# Shaping a minibinder around a tryptophan-bearing strand

A tryptophan, flanked by threonine and serine, sits on a strand of the target, an EVE domain-containing protein from Thermoactinomycetaceae. Around it lie loops rich in aromatic and charged residues. All structures and outcomes here are computed predictions, untested by experiment.

Target sequence: MNQAWIFQYNPRYGFDLMEYLKQYDPNDAETPTWSVNQHRKKIKKGDEVFFWKTQPDSGIYVIGRTLSDPFASHEPTRFGAIKCYVQFDYVLNKPILRKHLLTDPDFTHLSVLRNPKGTNFPVSPKEREILWEFFKHVGISSVF

Starting binder: MKPLKDLTAEELAERYVDRMAKRNPQDYNAAEEREKYRALLASGKMTFEELAALNRKYFGTADDNAASR

The two are predicted to dock like this:
């Protein structure tokens, strides 16, 4: 069974995922990558990814997947040399906010809430199951 | 897409930065990189041909004769 992960980004550093998605085409030859700074031996091709904005309104905004195992990139980018290809599949009609997860006893141990420094955070199978109930409740739209 | 030979240095920088940002959305600050290349080109510390070589290094030679669709 594939793992679920949170991949974090901070719009203050010049990247706004929601703006990026306005021009995103998953059939484009230019497949996006994401840094893999934690869990490099555990993150694998086909894993599920919940994309987490750090601020403002911190939380999950986009659902996608990895398209590769981690690999060494030689491109001159900011955060690191190890990356994986990603695909963005759905935008949540309403984000699942950090402030709401903080008060939910099912997420007491969610890694991104406990230790928010980093890029890549595990999501347990139980946490994943509950998050999908939330995603269905708020609704999702295809990014393409 | 225009072939590389038809671009100004500033247009080449914009294309290069936009493509890097598209491939590396999370890990590439397009605004900072645009300013970096603008400054390098304006000072003469980087030439058009040097930037074209970087573009070919990461994105290949397809831009040399960009095909229309």
């Amino acid at each position: 069974m594939n793992q679920a992960w949170i991949f974090q980004y901070n719009p203050r550093y010049g990247f706004d995922l929601m703006e990026y998605l306005k021009q995103y085409d998953p059939n484009d030859a230019e497949t996006p990558t994401w840094s893999v700074n934690q869990h490099r031996k555990k993150i694998k091709k086909g894993d599920e990814v919940f994309f987490w904005k750090t601020q403002p309104d911190s939380g999950i905004y986009v659902i996608g997947r990895t398209l590769s195992d981690p690999f060494a990139s030689h491109e001159p980018t900011r955060f690191g040399a190890i990356k994986c290809y990603v695909q963005f599949d759905y935008v949540l009609n309403k984000p699942i906010l950090r402030k709401h997860l903080l008060t939910d006893p099912d997420f007491t141990h969610l890694s991104v809430l406990r230790n928010p420094k980093g890029t890549n955070f595990p999501v347990s199978p139980k946490e994943r199951e509950i998050l999908w109930e939330f995603f269905k409740h708020v609704g999702i739209s295809s990014v393409f | 897409m225009k072939p590389l030979k038809d671009l100004t240095a500033e247009e080449l920088a914009e294309r290069y930065v936009d493509r890097m940002a598209k491939r590396n959305p999370q890990d590439y600050n397009a605004a900072e990189e645009r300013e970096k290349y603008r400054a390098l080109l304006a000072s003469g510390k980087m030439t058009f041909e040097e930037l074209a070589a970087l573009n070919r290094k990461y994105f290949g030679t397809a831009d040399d004769n960009a095909a229309s669709r």

The 69-residue binder meets this site with the end of helix 1, the following loop and part of helix 3. Each mutant is made from the best design so far and compared with it.

## The loop and its neighbors

Q: What follows from changing glutamine 26 to asparagine and tyrosine 58 to lysine? Loop residue Gln26 hydrogen-bonds to target Ser35 and lies against Trp34 and Phe79; Tyr58, in helix 3, rests on target Glu75 and Pro76.

A: The calculation strongly disfavors this mutant and finds no reliable pose. Asparagine may fall short of Ser35, or lysine may poorly replace the ring.

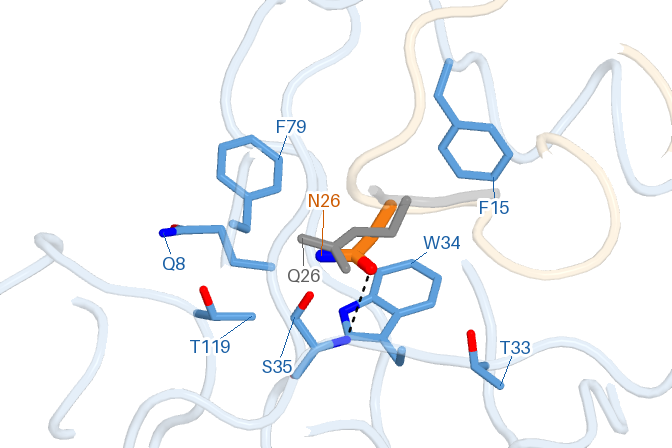
Glutamine 26 to asparagine near target Trp34 and Ser35, with the old side chain gray, the new orange and target residues blue. The close-ups each come from a single predicted structure, whose polar contacts are dashed; only those that persist from model to model count as bonds in the text.

Q: What about aspartate 27 to serine with glutamate 50 to glutamine? Asp27, in the loop, forms a salt bridge with target Lys83, hydrogen-bonds to Ser35 and touches Thr77 through Phe79. Glu50, in helix 3, has no lasting contact.

A: Predicted binding is improved, and both changes are kept. Ser27 retains only a backbone hydrogen bond with target Arg78, and Gln50 stays off the interface. Perhaps desolvating the carboxylate costs more than its contacts repay.

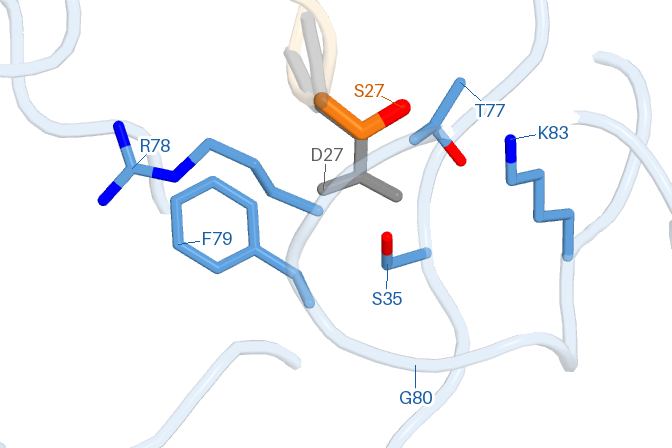
Aspartate 27 to serine beside target Arg78 and Lys83.

Q: How do arginine 19 to glutamine and serine 27 to glutamate fare? Arg19, in helix 1, now pairs with target Glu30, while Ser27 bonds to Arg78's backbone.

A: The predicted effect is strongly negative, with no trustworthy pose. Glutamine gives up a charge pair, and glutamate may crowd the loop.

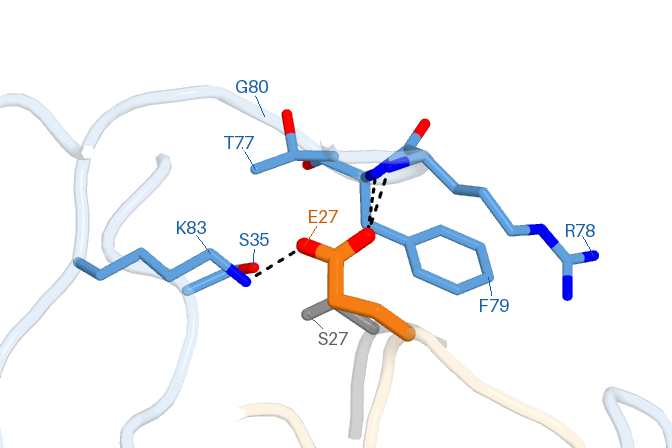
Serine 27 to glutamate near target Arg78 and Lys83.

Q: And alanine 9 to proline with proline 25 to threonine? Ala9, early in helix 1, has no steady partner; loop residue Pro25 nestles against target Phe15, Tyr20 and Pro32.

A: The calculation favors the pair, and both carry forward. Pro9 remains off the interface. Thr25 keeps proline's packing, adds target Trp34 and hydrogen-bonds to Thr33's backbone, which proline cannot do and which plausibly helps. Binder Gln26 gains target Tyr9 and Ser27 bonds to Lys83, while binder Asn24 and Tyr28 lose Thr33 and Thr77, respectively.

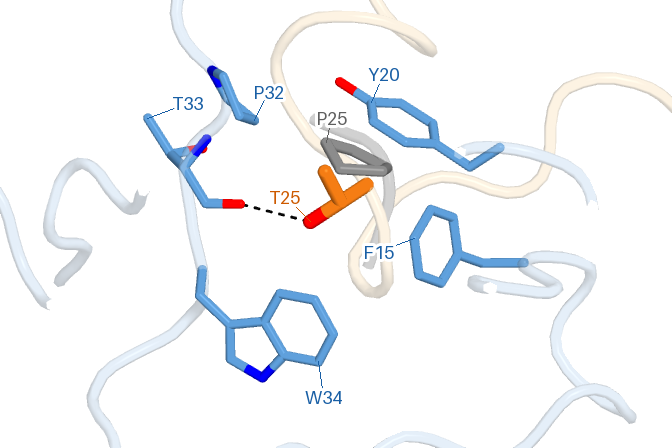
Proline 25 to threonine among target Phe15, Tyr20, Thr33 and Trp34.

## Helix 1 and the loop

Q: What happens with arginine 19 to glutamine and lysine 22 to aspartate? Arg19 now only grazes target Glu30. Lys22, in helix 1, pairs with target Asp28 and bonds through its backbone to Tyr20.

A: The mutant is predicted to destabilize the complex greatly, leaving its placement uncertain. Aspartate would face like charges, so repulsion is a likely contributor.

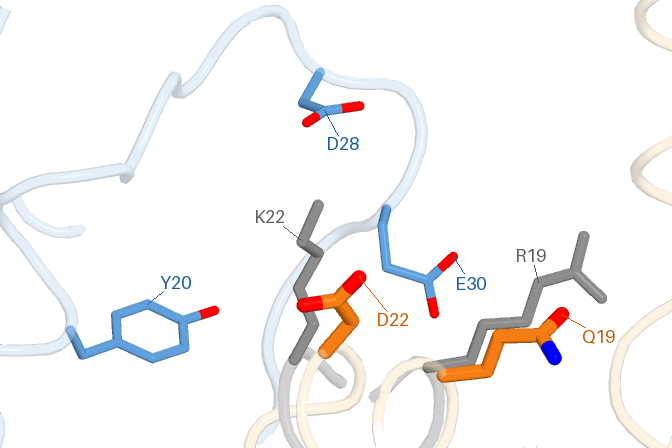
Lysine 22 to aspartate and arginine 19 to glutamine, overlaid on the earlier pose near target Asp28 and Glu30.

Q: What of arginine 23 to tyrosine and glutamine 26 to tryptophan? Arg23, in helix 1, bridges target Glu30 and Glu75, its backbone bonding to Thr33. Gln26 bonds to target Ser35 beside Tyr9, Phe15 and Trp34.

A: Predicted binding is sharply reduced, and no dependable pose emerges. Tyrosine lacks the charge for the glutamates, and tryptophan may be too bulky.

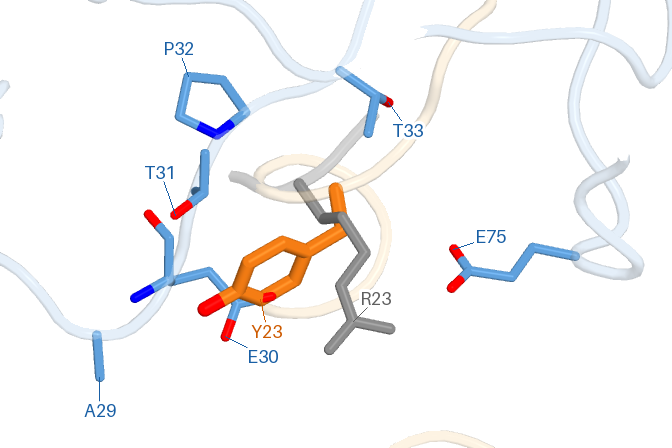
Arginine 23 to tyrosine, overlaid on the earlier pose near target Glu30 and Glu75.

Q: How about threonine 25 to tyrosine with glutamine 26 to alanine? Both old residues touch target Trp34, bonding to Thr33 and Ser35, respectively.

A: This mutant is heavily disfavored by the calculation and cannot be placed confidently. Tyrosine may overfill its space, while alanine has no hydrogen-bonding side chain.

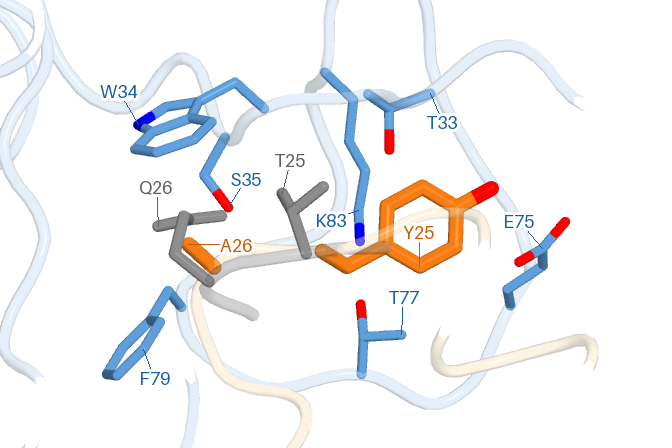
Threonine 25 to tyrosine and glutamine 26 to alanine, overlaid on the earlier pose near target Trp34 and Ser35.

Q: What do arginine 19 to isoleucine and asparagine 29 to glycine do? Arg19 brushes target Glu30; loop residue Asn29 leans on target Tyr13 and bonds to its backbone.

A: Their predicted effect is very negative, and the pose is unresolved. Glycine may loosen the loop, though the lost positive charge could also matter.

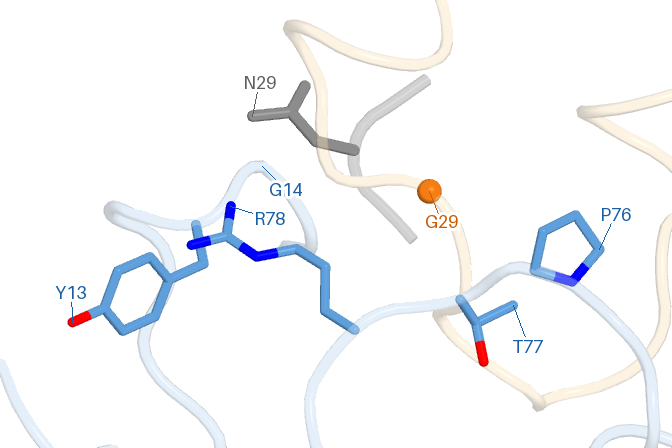
Asparagine 29 to glycine, overlaid on the earlier pose near target Tyr13.

Q: What comes of threonine 25 to proline with serine 27 to glycine? Thr25 bonds to target Thr33 amid the aromatic rings, and Ser27 to Arg78 and Lys83.

A: Predicted binding is much reduced. Pro25 loses target Thr33 and Trp34, and Gly27 keeps only Arg78. Binder Asn24 regains Thr33, while Gln26 trades Tyr9 and Phe15 for Phe79. The missing hydroxyls probably contribute.

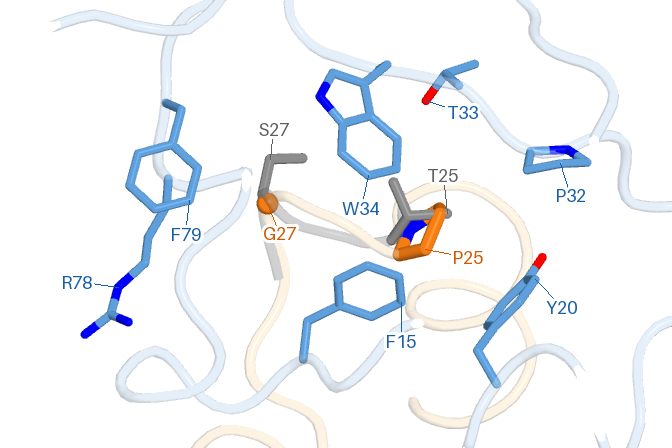
Threonine 25 to proline and serine 27 to glycine near target Thr33, Trp34 and Arg78.

Q: And alanine 21 to glycine with lysine 22 to alanine? In helix 1, Ala21 skims target Tyr20, and Lys22 pairs with Asp28.

A: The calculation disfavors this by a wide margin and settles on no pose. Alanine forfeits the salt bridge, and glycine may fray the helix.

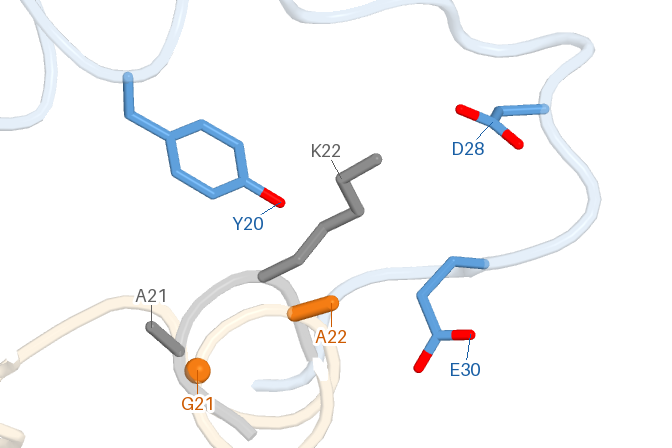
Lysine 22 to alanine and alanine 21 to glycine, overlaid on the earlier pose near target Tyr20 and Asp28.

## Around the target's acidic residues and Ser35

Q: How does arginine 23 to tyrosine fare alongside tyrosine 58 to arginine? Both old residues meet target Glu75; Arg23 also reaches Glu30, and Tyr58 Pro76.

A: Severe destabilization is predicted, without a credible pose. An arginine on helix 3 apparently cannot stand in for the one between the glutamates.

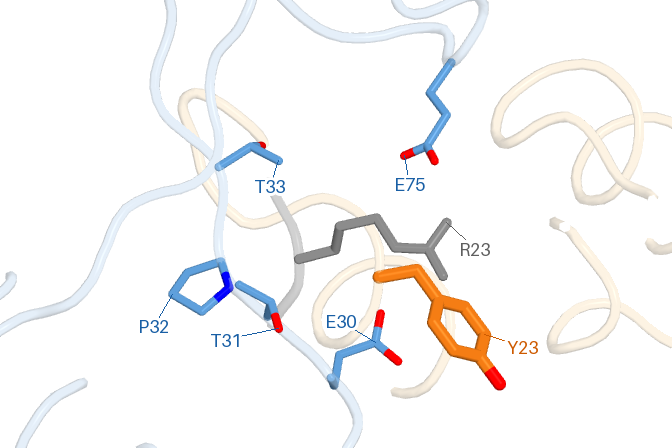
Arginine 23 to tyrosine, overlaid on the earlier pose beside target Glu30, Thr33 and Glu75.

Q: What about asparagine 24 to histidine and glutamine 26 to phenylalanine? Asn24, ending helix 1, hydrogen-bonds to target Glu75 and Lys83 and touches Thr77; Gln26 bonds to Ser35.

A: Predicted binding falls steeply, and the arrangement is unclear. Histidine may not match the amide's geometry, and phenylalanine's ring cannot replace the Ser35 bonds.

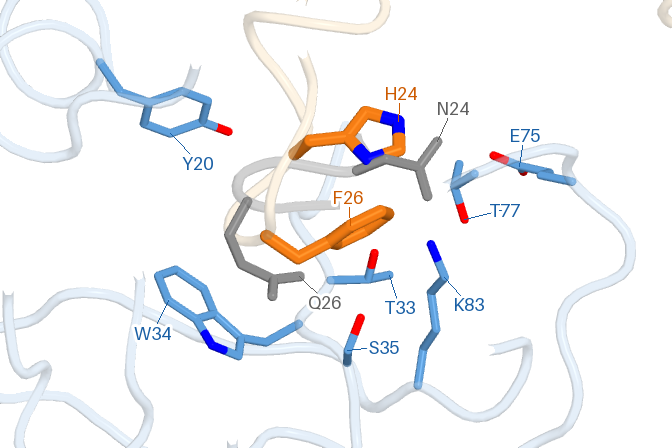
Glutamine 26 to phenylalanine and asparagine 24 to histidine, overlaid on the earlier pose near target Ser35, Glu75 and Lys83.

Q: What results from lysine 22 to arginine with serine 27 to glycine? Lys22 engages target Asp28 and Tyr20; Ser27 engages Arg78 and Lys83.

A: The predicted effect is strongly negative. Arg22 preserves lysine's contacts, while Gly27 loses target Lys83. That modest difference hardly explains the drop, though glycine's flexibility might contribute.

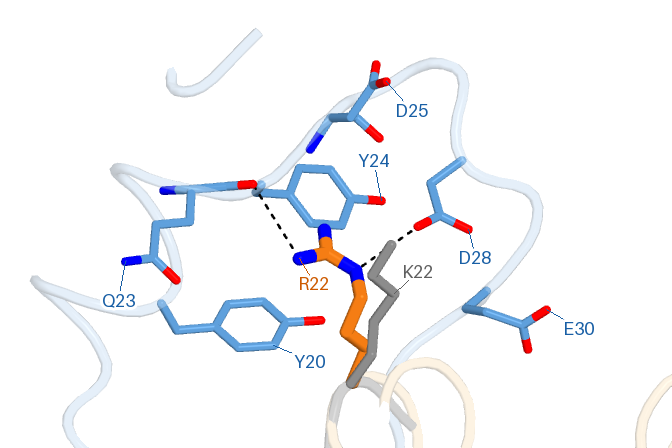
Lysine 22 to arginine near target Tyr20 and Asp28.

Q: And glutamine 26 to glutamate with asparagine 29 to glycine? Gln26 bonds to target Ser35 and touches Tyr9, Phe15 and Trp34; Asn29 holds Tyr13.

A: The calculation strongly disfavors them. Glu26 loses only target Tyr9, Gly29 merely brushes Tyr13 and Arg78, and binder Tyr28 returns to Thr77. Charge among aromatic rings, or the lost Tyr13 bond, may be costly.

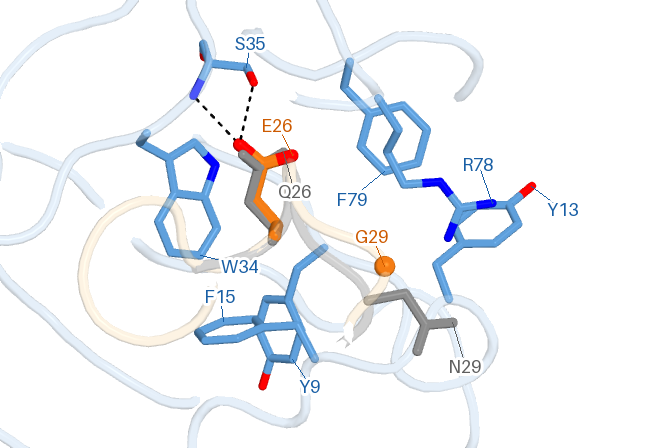
Glutamine 26 to glutamate and asparagine 29 to glycine near target Tyr13, Trp34 and Ser35.

Q: How do arginine 23 to leucine and glutamine 26 to leucine fare? Arg23 pairs with target Glu30 and Glu75, and Gln26 bonds to Ser35.

A: They are predicted to destabilize the complex badly, and no firm pose appears. Leucine's nonpolar side chain probably leaves these partners unsatisfied.

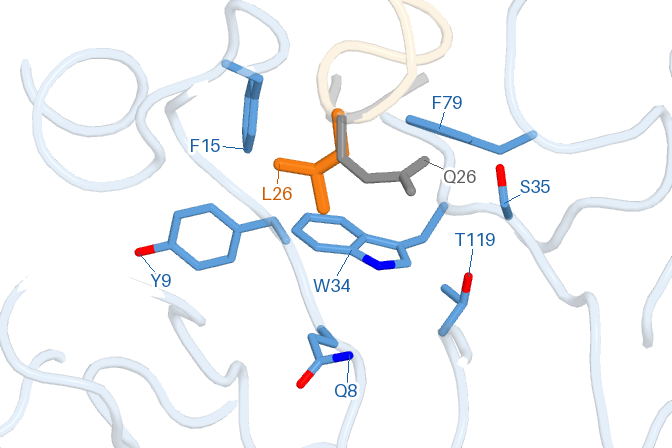
Glutamine 26 to leucine, overlaid on the earlier pose near target Trp34 and Ser35.

Q: What of arginine 23 to histidine with tyrosine 28 to isoleucine? Arg23 spans the target glutamates; loop residue Tyr28 lightly touches target Tyr13, Gly14, Pro76 and Thr77.

A: Predicted binding is greatly reduced, with the pose in doubt. Histidine, shorter and mostly neutral, probably cannot bridge the glutamates; isoleucine's share is unknown.

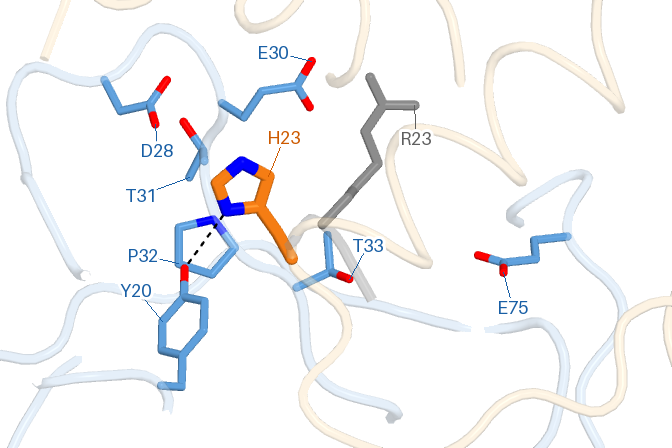
Arginine 23 to histidine near target Glu30 and Glu75.

## Helix 3

Q: What follows from alanine 53 to glutamate and asparagine 55 to phenylalanine? Neither helix 3 residue touches the target consistently.

A: The pair is predicted to stabilize the complex and is kept. Neither new residue gains a steady contact, so the interface offers no explanation; an effect on the binder's own fold is possible.

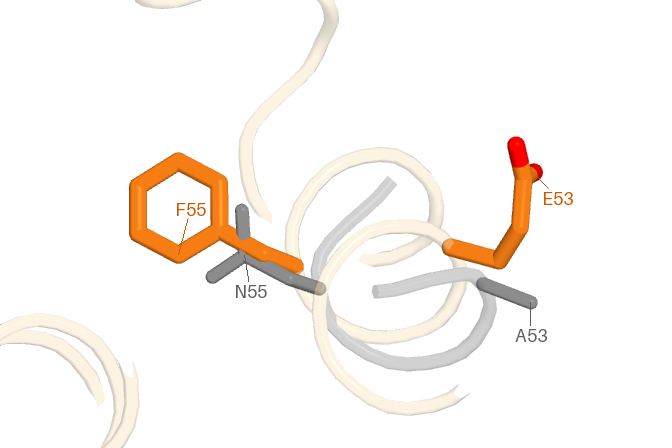
Alanine 53 to glutamate and asparagine 55 to phenylalanine, with no target residue close enough to draw.

## What the target wants

That mutant is the best overall, with a confidently modelled interface and predicted binding far better than the starting design's. It carries Pro9, Thr25, Ser27, Gln50, Glu53 and Phe55.

Final binder: MKPLKDLTPEELAERYVDRMAKRNTQSYNAAEEREKYRALLASGKMTFEQLAELFRKYFGTADDNAASR

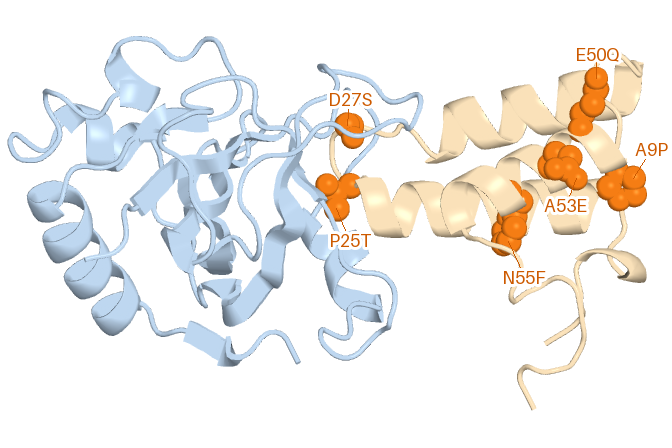
The final complex, target pale blue and binder pale orange, with changed side chains as orange spheres.

Because changes came in pairs, single-position preferences are inferences. The predictions favor positive charge on helix 1, with binder Lys22 facing target Asp28 and Arg23 between Glu30 and Glu75. They then favor compact, neutral, polar binder residues: Asn24 for target Glu75 and Lys83, Thr25 for Thr33 and the aromatic rings, Gln26 for Ser35 and Trp34, Ser27 for Arg78 and Lys83, and Asn29 for Tyr13. Binder Tyr58 supplies a ring against target Glu75 and Pro76.

They argue against removing positive charge at binder positions 19, 22 or 23, placing rings at 24 to 26, putting acids at 26 or 27, or introducing glycine at 21, 27 or 29. Even beside Trp34, the predictions favor well-placed hydrogen bonds over added hydrophobic bulk.